Scientist: A phenylalanine sits in the loop just past the last strand of our target, the thiamine biosynthesis protein ThiS, facing an 86-residue minibinder.

The target is: MKITVSGTAKEVKDGLTLPELIELENVEQPEYVTVSINEEFVASADKDSTVLKDGDSVEFLYFMGGGSYGVN

The starting binder is: DPPNESPAARRLRRVLLILKFLLMQGVRMDENGEVYYAGSSASEETAEVWIMEFRIKYPKLMAFKNDPEFGNDPKLLEMEEAIKNQ

This is the structural model for those sequences.
């Protein structure tokens, strides 16, 4: 299936989970990253049970000491 | 296939997303431009980080108002209204 991560199209396996994507993207602090899928935020309690769908748009946001990734 | 998102369109989309998150957490700006945390669940340290992020991102959003391509973007106008009408 095809998803978009930070505006970049990626081909991934069907049924890829959010924890698997976090690992593939080498997210440094998985416990503290804020995740948006299709402009809707994923609650921390739901991160481990979230499965991505074909066409999903994913963003990773950090709010740590003024050093948020990909924030300009 | 939609065309690739331009770098500027991506920057606006991310600024809008960050400000949406901060508003949902309870970060607000008063009529004098002072940014504060109006929620109750965040630690003082977390709220300070969120306030700082808002102070960085709000001027970036407002700079897009001067862009002929994005100055009338409905999502930009909606975000500005949401921030001002808290």
């Amino acid at each position: 299936m095809k998803i978009t991560v930070s505006g970049t199209a990626k081909e991934v396996k069907d049924g890829l989970t959010l924890p698997e994507l976090i690992e593939l993207e080498n997210v440094e602090q998985p416990e503290y990253v804020t995740v948006s899928i299709n402009e809707e935020f994923v609650a921390s309690a739901d991160k481990d049970s979230t499965v991505l769908k074909d066409g999903d748009s994913v963003e990773f946001l950090y709010f740590m000491g003024g050093g948020s990734y990909g924030v300009n | 296939d939609p065309p690739n998102e331009s770098p500027a369109a991506r920057r606006l989309r991310r600024v809008l997303l960050i400000l949406k998150f901060l508003l949902m957490q309870g970060v607000r700006m008063d009529e004098n431009g002072e940014v504060y945390y109006a929620g109750s669940s965040a630690s003082e340290e977390t709220a300070e980080v969120w306030i700082m992020e808002f102070r960085i991102k709000y001027p970036k959003l407002m700079a897009f108002k001067n862009d002929p391509e994005f100055g009338n973007d409905p999502k930009l106008l909606e975000m500005e209204e949401a921030i001002k009408n808290q």

Colleague: All the structures and binding changes here are computed, with nothing measured. The binder's first helix lies across the target's Phe41, Glu59 and Leu61 and reaches that loop phenylalanine, Phe63. Its second helix meets the target's Phe63 and Met64.

Scientist: Each substitution goes into the working design, the best binder so far. What does serine in place of Asp1 do?

Colleague: It is predicted to boost binding, and is carried forward. Neither residue holds a steady contact from this terminal loop, so the contacts don't explain the gain.

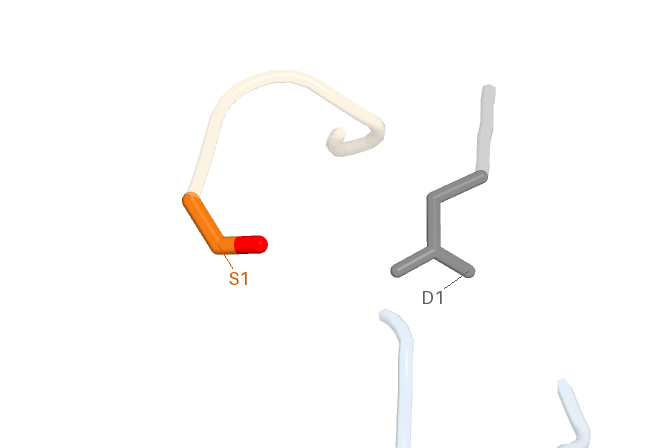
Serine (orange) in place of Asp1 (gray), with the old binder overlaid on the new pose and no target residue (blue elsewhere) near enough to draw. Only one of the repeated predictions is pictured each time, with dashes for its possible hydrogen bonds; the description keeps to bonds found in a majority of the models.

Scientist: What about glutamate in place of Arg10, tyrosine in place of Leu17 and alanine in place of Phe21?

Colleague: A large predicted loss, with no reliable bound arrangement. All three lie on the first helix. Arg10 hydrogen-bonds to the target's Ser6 backbone, while Leu17 and Phe21 cover the patch around its Phe41. The blame can't be divided among them.

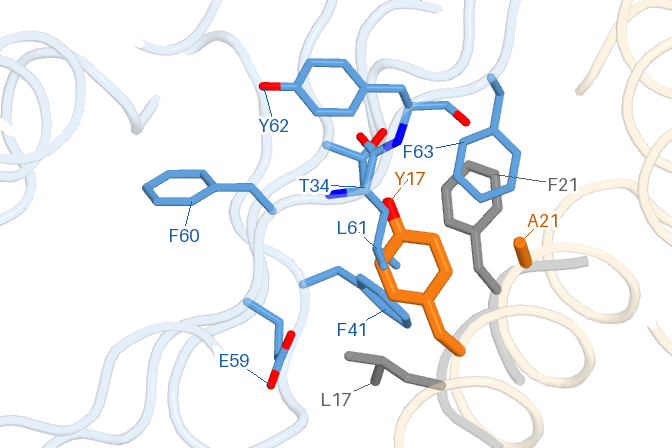
Tyrosine in place of Leu17 and alanine in place of Phe21, overlaid on the earlier pose near target Phe41, Leu61 and Phe63.

Scientist: And serine in place of Ile18?

Colleague: Predicted binding is about level, so isoleucine stays. From the first helix it touches the target's Leu61 and Phe63, whereas serine reaches only Phe63. A new hydrogen bond from binder Glu53 to the target's Met64 backbone may compensate.

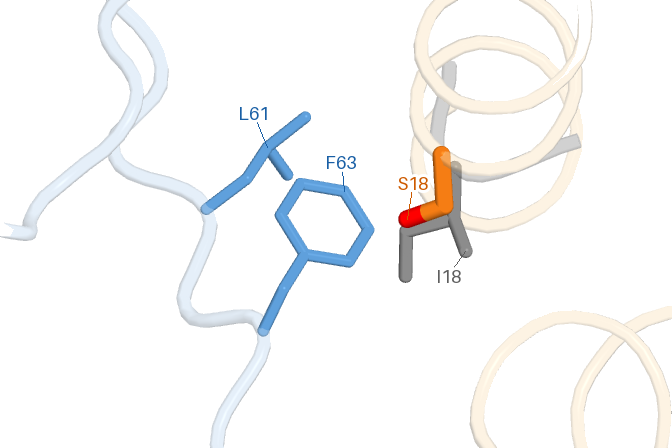
Serine in place of Ile18, beside target Leu61 and Phe63.

Scientist: How does glutamine in place of the binder's Ser41 fare?

Colleague: The calculation is indifferent, and serine remains. This loop residue only grazes the target's Asn72, and glutamine finds no lasting partner.

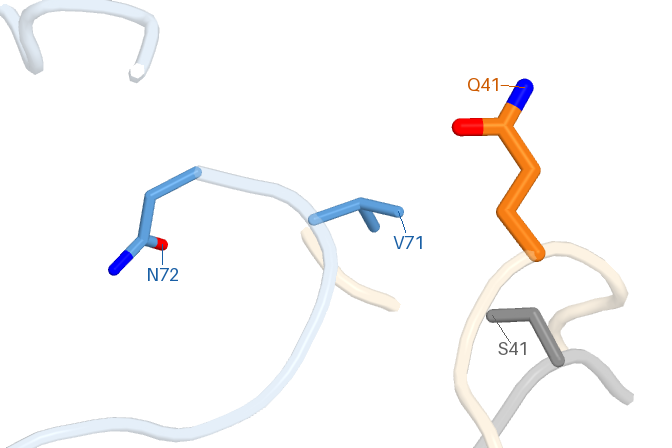
Glutamine in place of Ser41, near target Val71 and Asn72.

Scientist: Suppose a mutant has tyrosine in place of Arg14, glutamate in place of Phe21 and valine in place of Gln25?

Colleague: That is predicted to weaken binding greatly, and the mutant cannot be placed with confidence. In the working design's first helix, Arg14 pairs with the target's Glu59 and hydrogen-bonds to its Phe60 backbone, Phe21 lies among target aromatics, and Gln25 brushes target Tyr69. Losing a salt bridge and putting charge against those rings could both hurt.

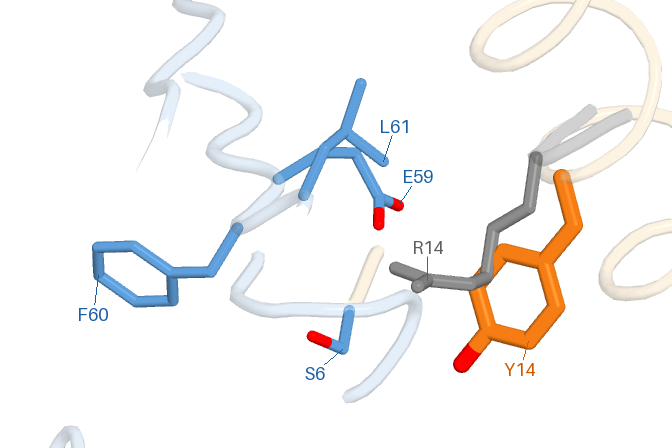
Tyrosine in place of Arg14, overlaid on the earlier pose near target Glu59 and Phe60.

Scientist: What happens with proline in place of Leu17?

Colleague: The calculation strongly disfavors it. Leucine nestles among the target's Ser36, Glu39, Phe41, Glu59 and Leu61, while the mutant has no dependable pose. Proline lacks the backbone hydrogen a helix needs, so it probably distorts the helix as well as removing that packing.

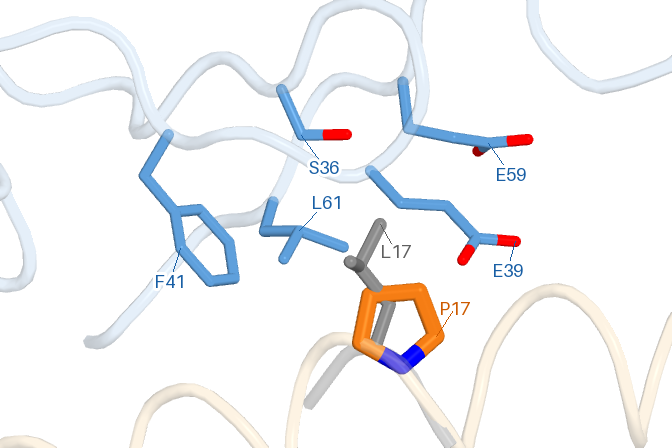
Proline in place of Leu17, overlaid on the earlier pose near target Ser36, Phe41 and Leu61.

Scientist: What does histidine in place of Asn4 do?

Colleague: Predicted binding hardly moves, so asparagine is kept. This loop position gives up its contact with the target's Thr8, while binder Met52 picks up target Met64, perhaps an even trade.

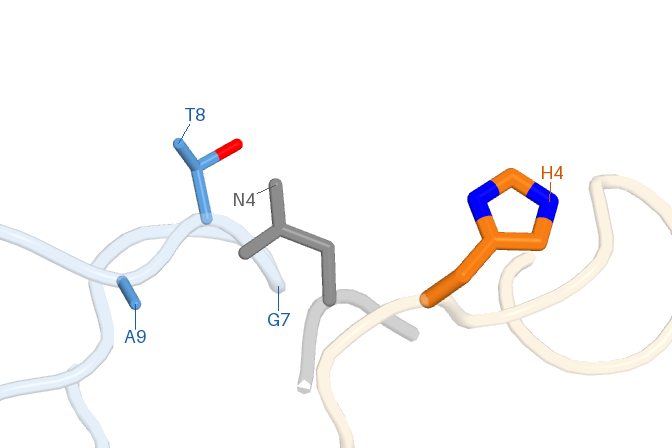
Histidine in place of Asn4, near target Gly7, Thr8 and Ala9.

Scientist: And asparagine in place of Leu17?

Colleague: A large predicted loss, without a trustworthy pose. Asparagine is near leucine in size but polar, and less suited to helices. Together with proline, it suggests that this spot beside the target's Phe41 and Leu61 needs a nonpolar, helix-friendly side chain.

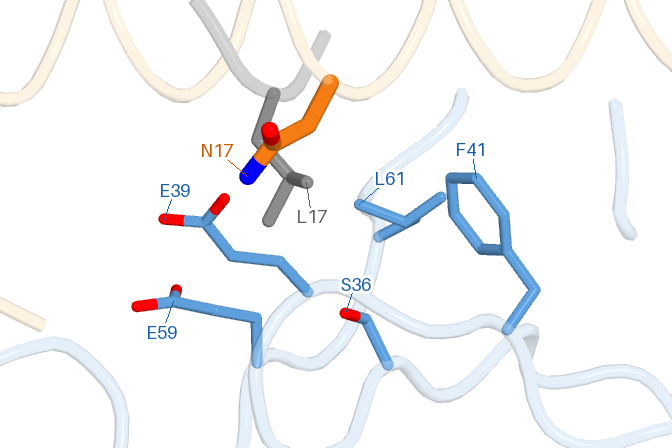
Asparagine in place of Leu17, near target Phe41, Glu59 and Leu61.

Scientist: How about methionine in place of Arg10, glutamate in place of Leu17 and valine in place of Phe21?

Colleague: Together they are predicted to diminish binding sharply, leaving no credible complex. Glutamate would face the target's Glu39 and Glu59 with a like charge, valine has less reach than phenylalanine, and methionine lacks arginine's hydrogen-bonding group. Any of these could contribute.

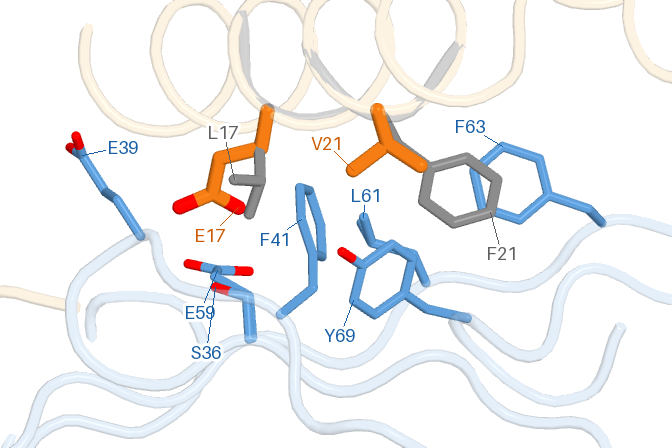
Valine in place of Phe21 and glutamate in place of Leu17, overlaid on the earlier pose near target Phe41, Glu59 and Phe63.

Scientist: What about histidine in place of Phe21, on its own?

Colleague: It is heavily disfavored by the calculation. Histidine still meets the target's Phe41 and Phe63 but loses Thr34 and Tyr69. A polar ring probably suits this greasy patch poorly, even though binder Arg10 and Lys20 gain salt bridges to target Glu59 and Glu40, respectively.

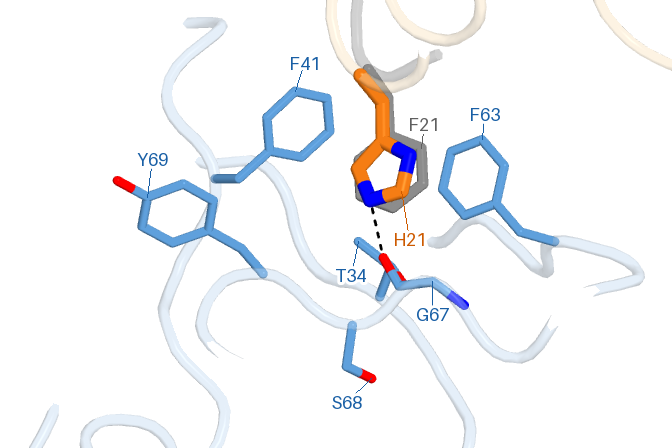
Histidine in place of Phe21, among target Thr34, Phe41, Phe63 and Tyr69.

Scientist: And methionine in place of Phe21?

Colleague: That is predicted to strengthen binding, and joins the working design. Methionine loses the target's Thr34 but keeps Phe41, Phe63 and Tyr69. Binder Arg14 now rests against target Glu59, while binder Lys75 loses its salt bridge to target Glu39. The salt bridges gained with histidine appear here too, so the likelier advantage is a flexible, nonpolar chain fitting between the rings.

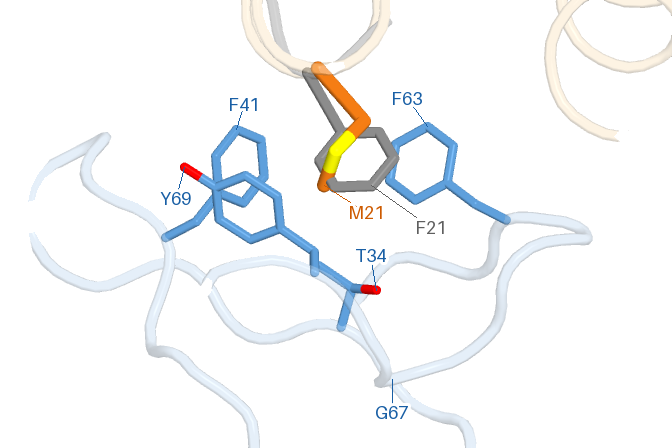
Methionine in place of Phe21, among target Phe41, Phe63 and Tyr69.

Scientist: On the second helix, what does glycine in place of Val49 do?

Colleague: It brings a predicted loss, so valine stays. Valine leans on the target's Met64, whereas glycine only skims Met64 and Gly65, and binder Lys57 leaves target Phe63. Reduced packing and a floppier helix are plausible costs in this setting.

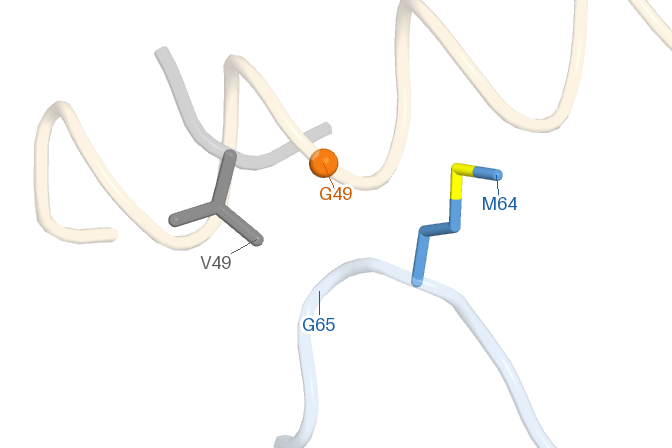
Glycine in place of Val49, near target Met64 and Gly65.

Scientist: And aspartate in place of Glu53, one turn along?

Colleague: Computed binding is essentially unchanged, and it isn't adopted. The shorter acid still lies against the target's Phe63 and Met64, but drops the hydrogen bond to the Met64 backbone, apparently at little cost.

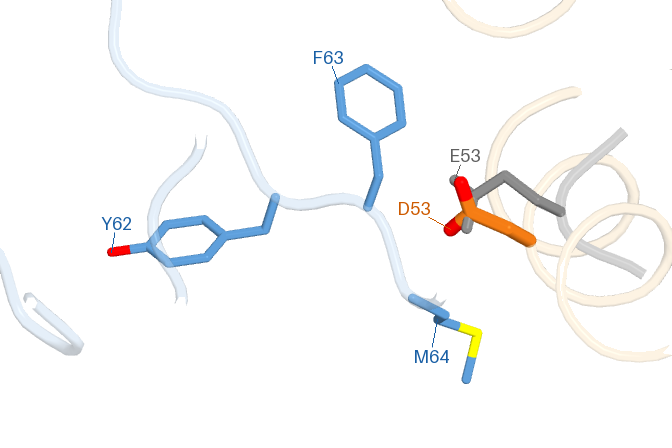
Aspartate in place of Glu53, beside target Phe63 and Met64.

Scientist: With Met21 now present, how does serine in place of Ile18 fare?

Colleague: Again the prediction is neutral, and isoleucine remains. Serine scarcely reaches the target's Leu61 and Phe63, and binder Trp50 and Lys57 also lose Phe63. In possible compensation, binder Val49 meets target Gly65 and binder Lys75 regains target Glu39.

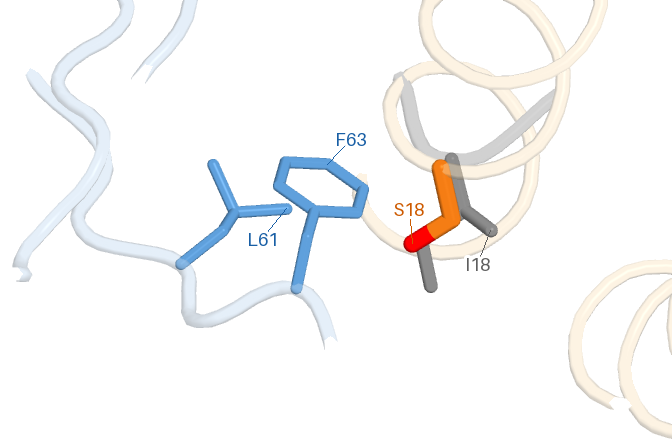
Serine in place of Ile18, near target Leu61 and Phe63.

Scientist: What about alanine in place of Lys57?

Colleague: It is predicted to weaken binding, so lysine is retained. Lysine reaches from the second helix to the target's Phe63, while alanine has no stable contact. Binder Trp50 and Glu53 come away from that ring too, suggesting that the long side chain supports its neighbors' packing.

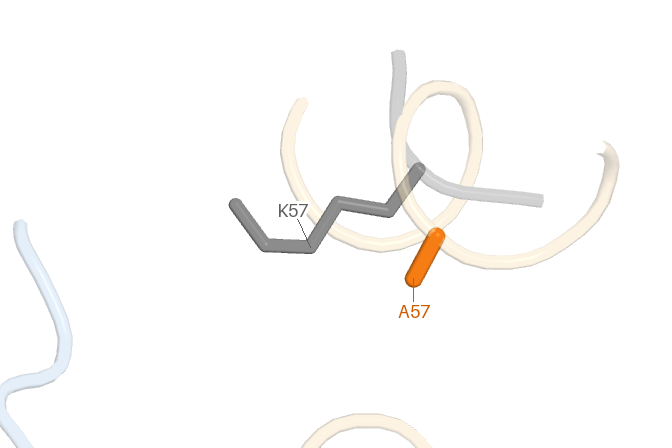
Alanine in place of Lys57, with the old binder overlaid on the new pose and no target residue near enough to draw.

Scientist: Suppose we combine histidine in place of Arg10, glycine in place of Val49 and aspartate in place of Glu53?

Colleague: A predicted gain, and all three are carried forward. His10 stays against the target's Ser6, without the backbone hydrogen bond, and swaps the Glu59 salt bridge for packing and a hydrogen bond. Gly49 makes only glancing contact, but Asp53 now hydrogen-bonds to the backbones of target Met64 and Gly65. Binder Leu22 gains target Phe63 and Lys75 pairs with target Glu39, while binder Asn4 and Glu5 release target Ala9 and Gly7.

Alone, the glycine is disfavored and the aspartate neutral. Perhaps glycine makes room for aspartate to approach the loop, or perhaps histidine supplies the gain. No mutant separates these explanations.

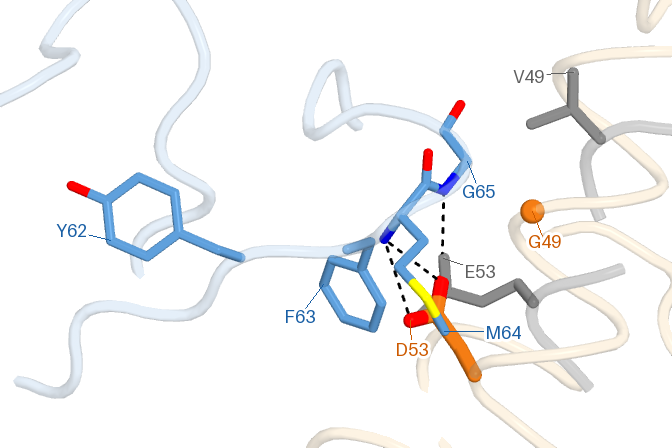
Aspartate in place of Glu53 and glycine in place of Val49, beside target Phe63, Met64 and Gly65.

Scientist: What happens with phenylalanine in place of Ile18?

Colleague: The calculation favors it, and it enters the working design. Its partners are still the target's Leu61 and Phe63, but the larger ring probably covers them more fully. Since serine costs little here, isoleucine may have been making limited use of that surface.

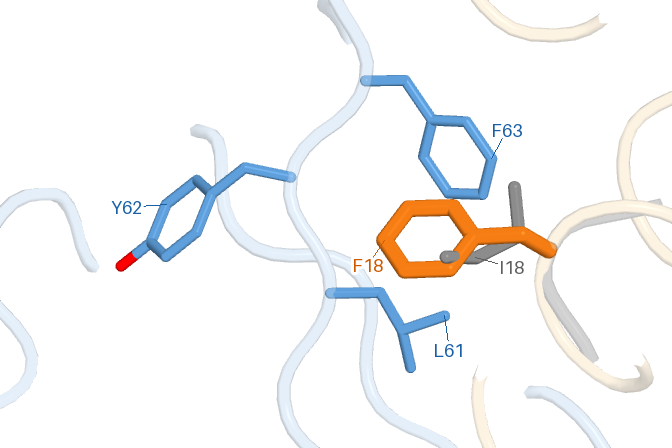
Phenylalanine in place of Ile18, beside target Leu61, Tyr62 and Phe63.

Scientist: And isoleucine in place of Met21?

Colleague: This is predicted to diminish binding, so methionine stays. Both touch the target's Phe41, Phe63 and Tyr69, so the contacts alone don't explain it. The stiffer, branched side chain may fit less comfortably.

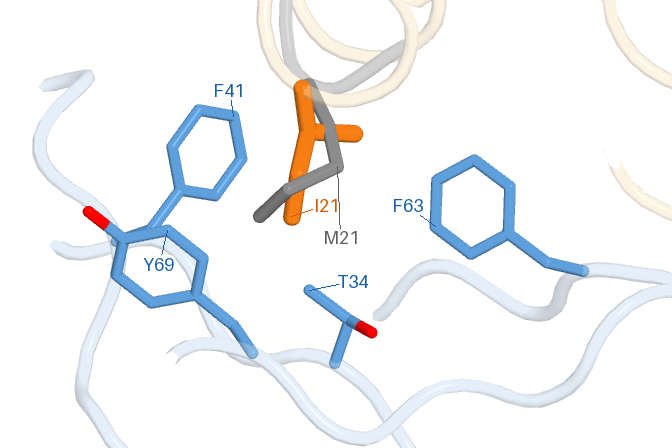
Isoleucine in place of Met21, among target Phe41, Phe63 and Tyr69.

Scientist: How about arginine in place of Asn4, isoleucine in place of Arg13 and arginine in place of Trp50?

Colleague: The predicted loss is large, and none is kept. Asn4's hydrogen bond to the target's Ala9 backbone disappears, as do the salt bridge from first-helix Arg13 to target Glu59 and the packing of second-helix Trp50 against target Gly65. No replacement finds a steady partner. The binder also shifts, losing contacts from His10, Lys20 and Met24, so the damage can't be assigned to one substitution.

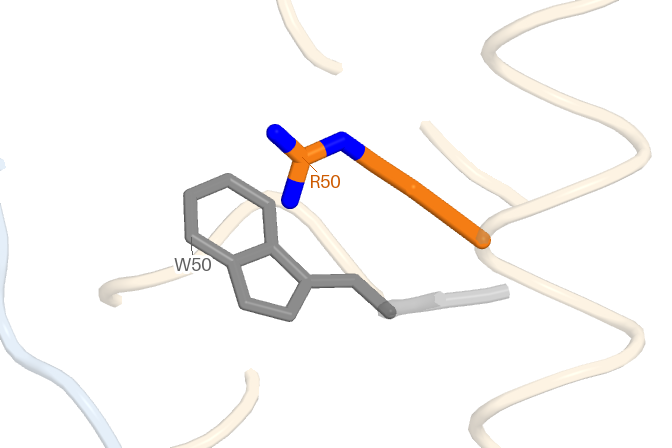
Arginine in place of Trp50, with the old binder overlaid on the new pose and no target residue near enough to draw.

Scientist: Which design comes out best overall?

Colleague: The one carrying Ser1, His10, Phe18, Met21, Gly49 and Asp53. It is strongly favored over the start by the calculation, and its interface is predicted with confidence.

Its sequence is: SPPNESPAAHRLRRVLLFLKMLLMQGVRMDENGEVYYAGSSASEETAEGWIMDFRIKYPKLMAFKNDPEFGNDPKLLEMEEAIKNQ

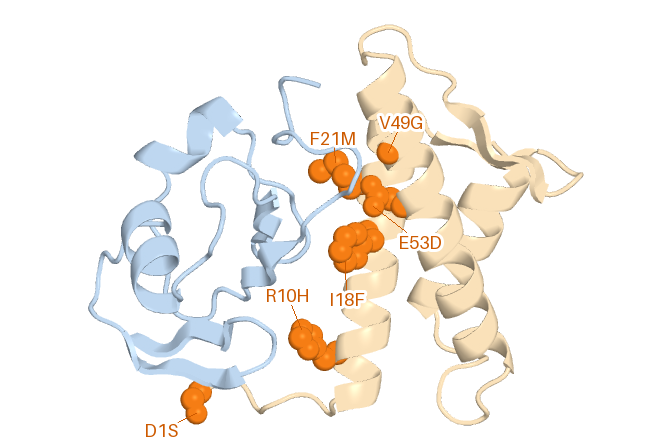
The final complex, with the target pale blue, the binder pale orange and side chains that differ from the start as orange spheres.

Scientist: So what does this target want from a binder?

Colleague: The predictions favor a nonpolar helix face over the target's Phe41, Leu61, Phe63 and Tyr69. On the binder, that means leucine at 17, phenylalanine at 18 and methionine at 21, which ranks above phenylalanine or isoleucine there. Alongside, His10, Arg13 and Arg14 give the target's Glu59 a hydrogen bond and positive partners, though those positions change only in combinations.

On the second helix, the favored design has Asp53 bonding to the target's loop backbone, with Gly49 favored only alongside Asp53 and His10, and lysine preferred over alanine at 57. Above all, the predictions argue against proline or a polar side chain at 17, and against a polar ring at 21.